A Minibinder for a Bacterial DUF6883 Protein

The binder covers a mixed surface on a bacterial DUF6883 domain-containing protein: several strands bearing aromatic and charged side chains, bordered by loops and helices rich in lysine and arginine.

Target sequence: MILPRSAEAVIDLTKLCDYCLNSEHPRGKHKARVFESSIGMTADHAEELSALILDGIRLGECYAGVEDMYGIRYFVDFTLHFREAAAEIRTAWIVRKSEGFPRLTTCYLK

Starting binder, 79 residues: NFFFSEEERRQLRRFLRELRTRVIEMKRQGKSMDDIYEMINRLKKKHGISQEEDALIDDYFEYESNIEEMIDSIMEVLQ

Folding the sequences together gives this model.
Amino acid sequence: MILPRSAEAVIDLTKLCDYCLNSEHPRGKHKARVFESSIGMTADHAEELSALILDGIRLGECYAGVEDMYGIRYFVDFTLHFREAAAEIRTAWIVRKSEGFPRLTTCYLK
Amino acid sequence: NFFFSEEERRQLRRFLRELRTRVIEMKRQGKSMDDIYEMINRLKKKHGISQEEDALIDDYFEYESNIEEMIDSIMEVLQ
């Protein structure tokens, strides 16, 4: 399936630069190190990663995840191309009951 | 929720039960949050927590500032 309302998806850049691509984050550092080792992507590339994700989720394969009191979660997988490298990325999303559009919660290379 | 198999749910519950015990003990010992996060990372590896399971756990860290409340919330979803 395709991510519902993917054209309205929102990415908070601090989620990328301070967490997903932050090699010193206590919970996220292992994900960030894979981004750097696999495709050379670091926190300095947060805006580029945001643009690549917003583009990739338009056609990426979407899987429904956990639904709870906070909202409905989805994963969207696609091939991420950066410079001369490519990798499979999983992006995680929540559609909060109060919002109705997808908001990025995390991402990592598969 | 059908995203995780029954075996994956049992695995997650085992992980979360051990995590609760270790967090309570480490807080009583006065361990830093850095020490607790390092323990969480080791415990994830010990239990073979997949990237999908880890994404769920990390998502609940966004809603809960208390690790024990995070554990309770995930346990409820896994029922």
């Amino acid at each position: 399936m395709i991510l519902p309302r993917s054209a309205e998806a929102v990415i908070d850049l601090t989620k990328l630069c301070d967490y997903c691509l932050n090699s010193e984050h206590p919970r996220g550092k292992h994900k960030a190190r894979v981004f750097e080792s696999s495709i050379g992507m670091t926190a300095d590339h947060a805006e580029e990663l945001s643009a690549l994700i917003l583009d990739g989720i338009r056609l990426g394969e979407c899987y429904a995840g956990v639904e709870d009191m906070y909202g409905i979660r989805y994963f969207v997988d696609f091939t991420l191309h950066f410079r001369e490298a490519a990798a499979e990325i999983r992006t995680a999303w929540i559609v909060r009951k109060s919002e109705g559009f997808p908001r990025l919660t995390t991402c990592y290379l598969k | 929720n059908f995203f995780f198999s029954e075996e994956e749910r049992r695995q997650l519950r085992r992980f979360l039960r051990e995590l609760r015990t270790r967090v309570i003990e480490m807080k009583r010992q006065g361990k830093s949050m850095d020490d607790i996060y390092e323990m969480i990372n080791r415990l994830k590896k010990k239990h073979g927590i997949s990237q999908e399971e880890d994404a769920l756990i990390d998502d609940y860290f966004e809603y809960e500032s208390n690790i024990e409340e995070m554990i309770d919330s995930i346990m409820e979803v896994l029922q």

All structures and rankings here are computer predictions, and none has been measured. Each variant is compared with the parent, the best design so far. Mutations are always in the binder, whose third helix makes most of the starting contacts.

The first variant combines D59->E and Y63->D in that helix, and it ranks lower. In the parent, D59 forms a salt bridge with target R73 and lies against target T105, while Y63 rests on target Y70 and I94. The variant has no reliable docking position, so either the longer acid or the missing ring could be responsible.

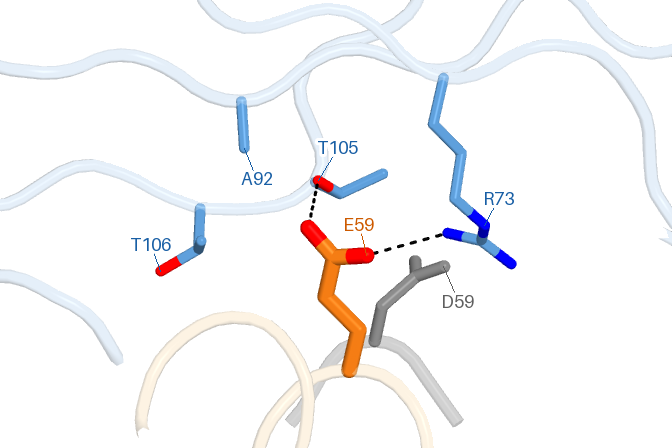
D59->E near target R73, A92, T105 and T106, with the old side chain gray, the new one orange and target residues blue. The close-ups each come from a single predicted structure, whose polar contacts are dashed; the description keeps to bonds found in a majority of the models.

D58->K also ranks lower. The aspartate, in helix 3, bridges target R27 and K31 and hydrogen bonds to target Y19. Lysine would bring positive charge between these basic residues, which probably explains why the prediction no longer settles on a placement.

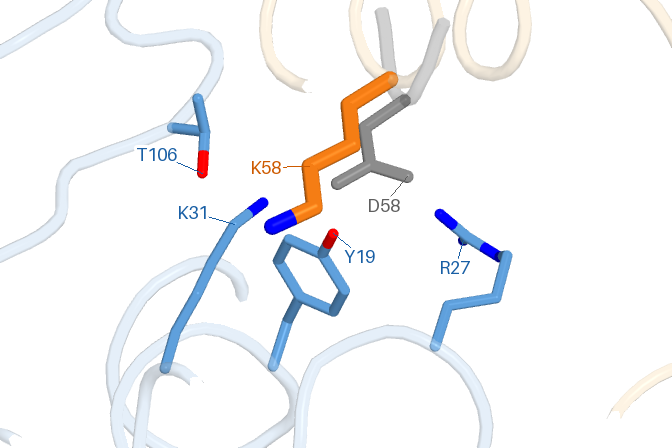
D58->K laid onto the parent's pose, with target Y19, R27, K31 and T106.

With E52->K and F61->Y, both in helix 3, the design ranks lower. E52 pairs with target R90, and F61 leans on target R27. Turning an attraction to R90 into repulsion is a plausible cause, but the placement is uncertain and the added hydroxyl is not tested separately.

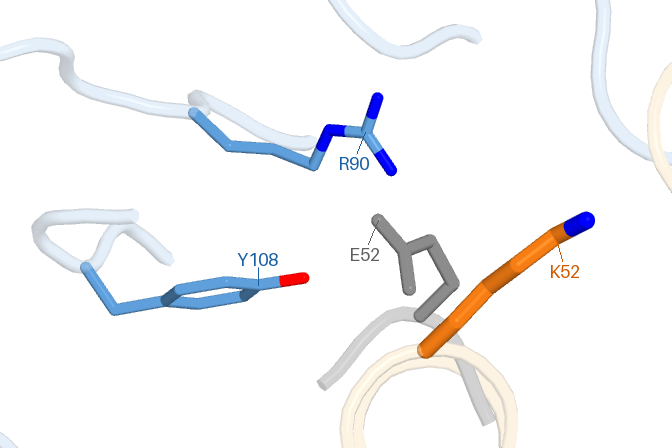
E52->K beside target R90 and Y108.

Pairing D59->Y with E64->I gives a variant that ranks lower. It gives up the acid facing target R73 and, in the loop after helix 3, the group that hydrogen bonds to target Y70. No dependable complex emerges to show which loss matters more.

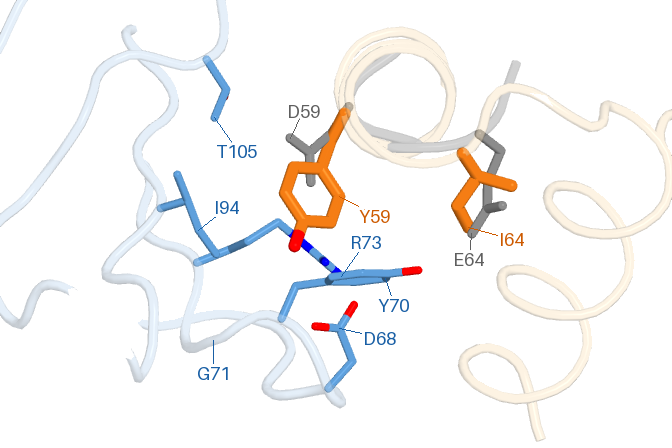
D59->Y and E64->I among target D68, Y70, G71, R73, I94 and T105.

D59->L alone ranks lower, again without a clear docking position. Leucine branches like aspartate but cannot form a salt bridge with target R73, suggesting that shape alone is insufficient here.

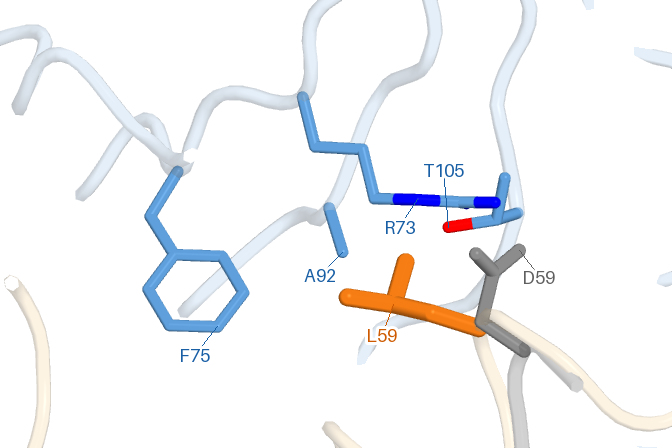
D59->L near target R73, F75, A92 and T105.

Y63->V ranks lower than the parent and leaves the binder's placement in doubt. Valine is hydrophobic, but it is probably too short to cover target Y70 and I94 as the ring does.

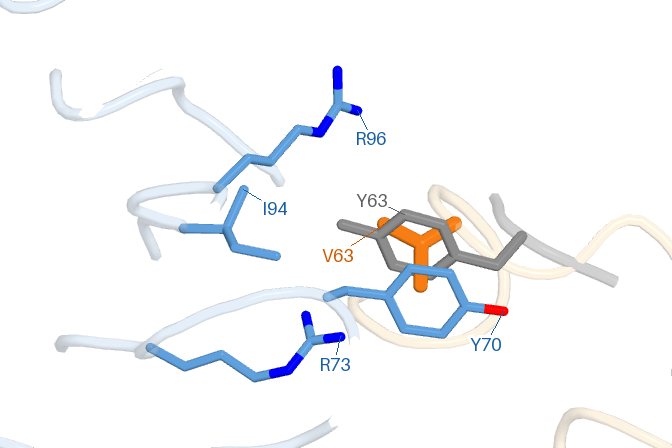
Y63->V with target Y70, R73, I94 and R96.

Proline at the start of helix 3, Q51->P, ranks lower. The glutamine lies against target Y108, forms a backbone hydrogen bond to it, and also bonds to the backbone of target L109. Proline lacks both the amide side chain and a backbone NH, so it may break this attachment, though the predicted complex is too uncertain to confirm that.

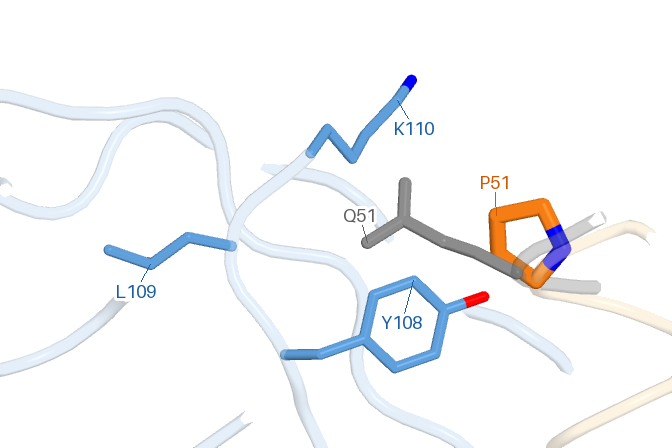
Q51->P beside target Y108, L109 and K110.

The variant carrying E62->D and V77->L ranks higher and becomes the parent. In helix 3, the shorter acid keeps its salt bridge to target K15 and adds one to target R27. In helix 4, leucine touches target V66 and D68, as valine did. Nearby, binder E52 gains target F75 and binder L56 shifts from target V66 to R73, while binder D59 and Y63 lose some packing. The extra bridge may help, but neither mutation is isolated.

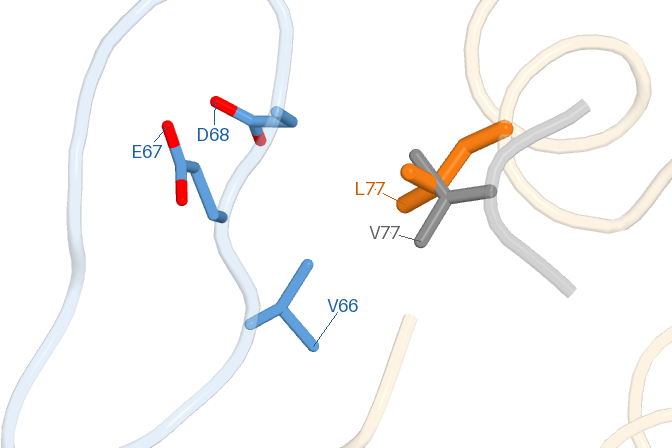
V77->L against target V66, E67 and D68.

Adding L12->F in helix 1 and K44->I in helix 2 yields a design that ranks higher, and both are carried forward. Neither original residue has a steady target contact; F12 still has none, and I44 only grazes target R27. Around them, binder D34 and E38 now meet target P26 and binder I40 meets target R27, although binder F61 and D62 lose R27. The benefit may be indirect, with helix 2 settling against this target loop or less positive charge lying near it.

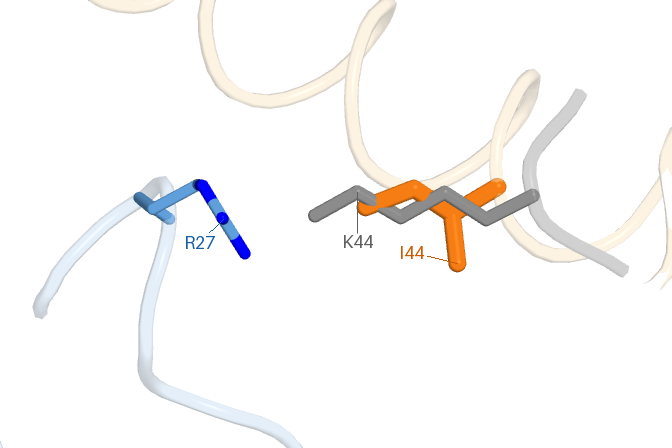
K44->I near target R27.

E52->D with Y63->F ranks lower. D52 keeps the salt bridge to target R90 and adds a hydrogen bond to target Y108. F63 touches target R96 as well as Y70 and I94, both of which tyrosine reaches in this parent. These local gains do not explain the result. Losses elsewhere may contribute, including the hydrogen bond from binder N41 to the backbone of target R27.

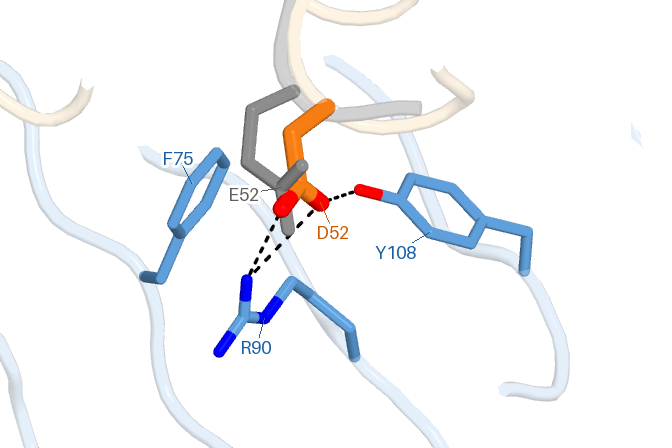
E52->D with target F75, R90 and Y108.

The charge changes E38->K and Y63->E together rank lower. In helix 2, K38 still touches target P26 but forfeits the salt bridge to target K29. E63 stays against target Y70 and trades target I94 for a salt bridge to target R96. Binder Q51 also loses its backbone bond to target Y108. The new charge pair apparently cannot offset the combined losses.

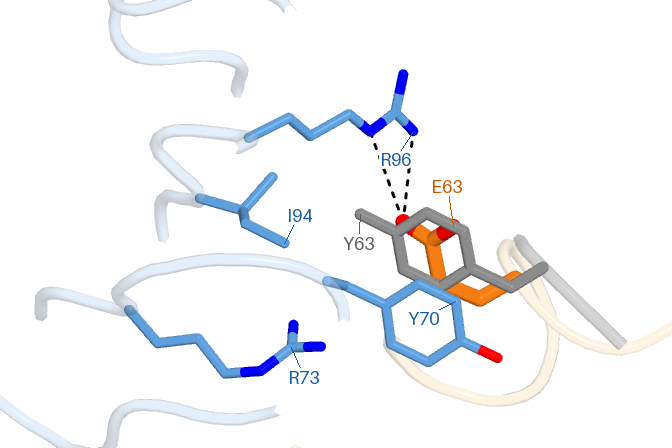
Y63->E among target Y70, R73, I94 and R96.

Combining D58->L with Y63->D ranks far lower, with no trustworthy placement. In this parent, D58 hydrogen bonds to target Y19 and T106 while bridging target R27 and K31, and leucine can do none of this. That loss is a likely cause, but the ring facing target Y70 disappears too.

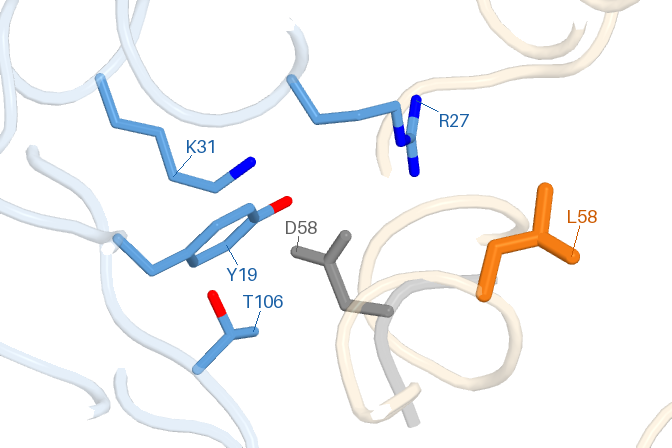
D58->L amid target Y19, R27, K31 and T106.

E52->F with D54->G likewise ranks far lower. These helix 3 acids pair with target R90 and R27, respectively, and E52 also contacts target F75. Both charges vanish, and glycine tends to destabilize a helix. The variant cannot be placed reliably, so these effects remain entangled.

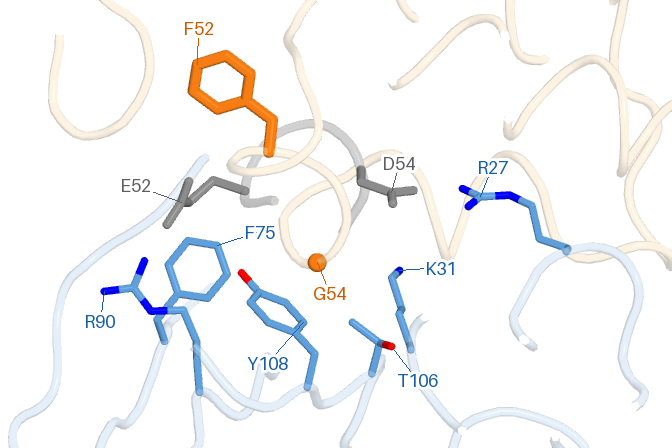
D54->G and E52->F laid onto the parent's pose, with target R27, K31, F75, R90, T106 and Y108.

On its own, Y60->K ranks far lower. The tyrosine, in helix 3, hydrogen bonds to target D68 and rests against target Y70. Lysine forms a salt bridge with D68, but loses the contact with Y70 and brings positive charge close to target R73. The bridge appears to be poor compensation for lost packing and nearby repulsion.

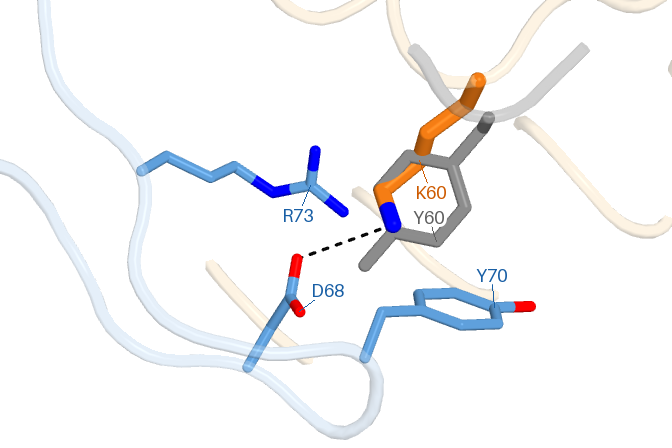
Y60->K with target D68, Y70 and R73.

Y63->H ranks far higher and becomes the parent. Histidine keeps the contact with target Y70 and lies against target R96 in place of I94. A compact, polar ring may suit the space between a tyrosine and an arginine. Contact with R96 is unlikely to be the whole explanation, since F63 and E63 also reach it in double mutants that rank lower.

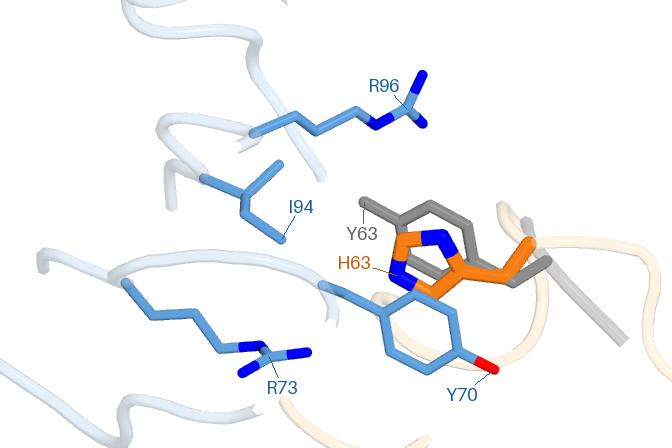
Y63->H among target Y70, R73, I94 and R96.

D59->S ranks lower, so aspartate stays. Serine still touches target T105, but offers target R73 a neutral hydrogen bond in place of a salt bridge, and binder L56 loses its contact with R73. Together with the earlier variants, this suggests a preference for a short, negatively charged side chain.

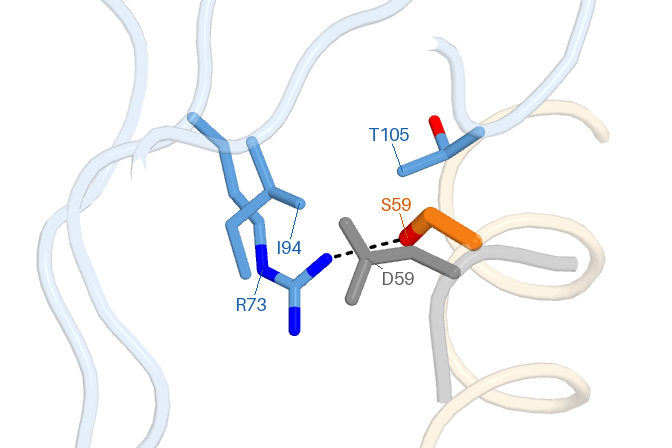
D59->S beside target R73, I94 and T105.

The best design carries L12->F, K44->I, E62->D, Y63->H and V77->L. It ranks far higher than the starting binder, and its interface is predicted with confidence.

Final sequence: NFFFSEEERRQFRRFLRELRTRVIEMKRQGKSMDDIYEMINRLIKKHGISQEEDALIDDYFDHESNIEEMIDSIMELLQ

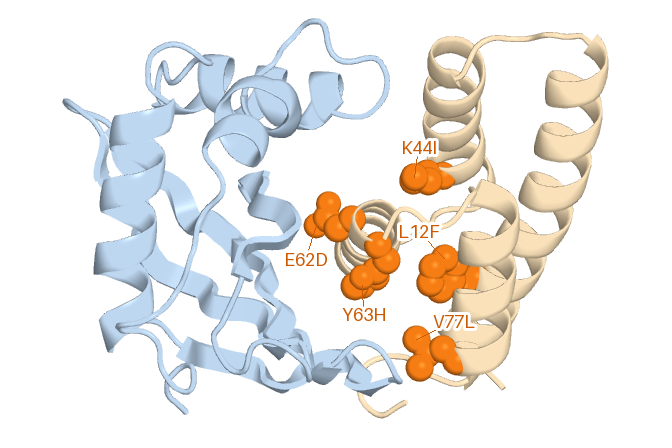
The final complex, with the target pale blue, the binder pale orange and the side chains that differ from the start as orange spheres.

The predictions favor a binder whose third helix presents acids to the target's basic residues. Binder D58, facing target Y19, R27, K31 and T106, and binder D59, facing target R73, have the clearest support from single mutations. Binder E52, D54 and D62 extend the pattern to target R90, R27, K31 and K15, though they are changed only in pairs.

The modelled interface also favors rings beside target Y70, with tyrosine at binder position 60 and histidine at 63, and glutamine at 51 against target Y108. At the edges, helix 2 covers target P26 and R27, with binder N41 supplying hydrogen bonds and binder E38 pairing with target K29. Hydrophobic binder residues F2, F3, F4 and L77 cover target G65 and V66. The predictions argue against lysine at binder positions 58 and 60, neutral replacements at 59, valine at 63 and proline at 51, and against giving up ring packing simply to gain a salt bridge.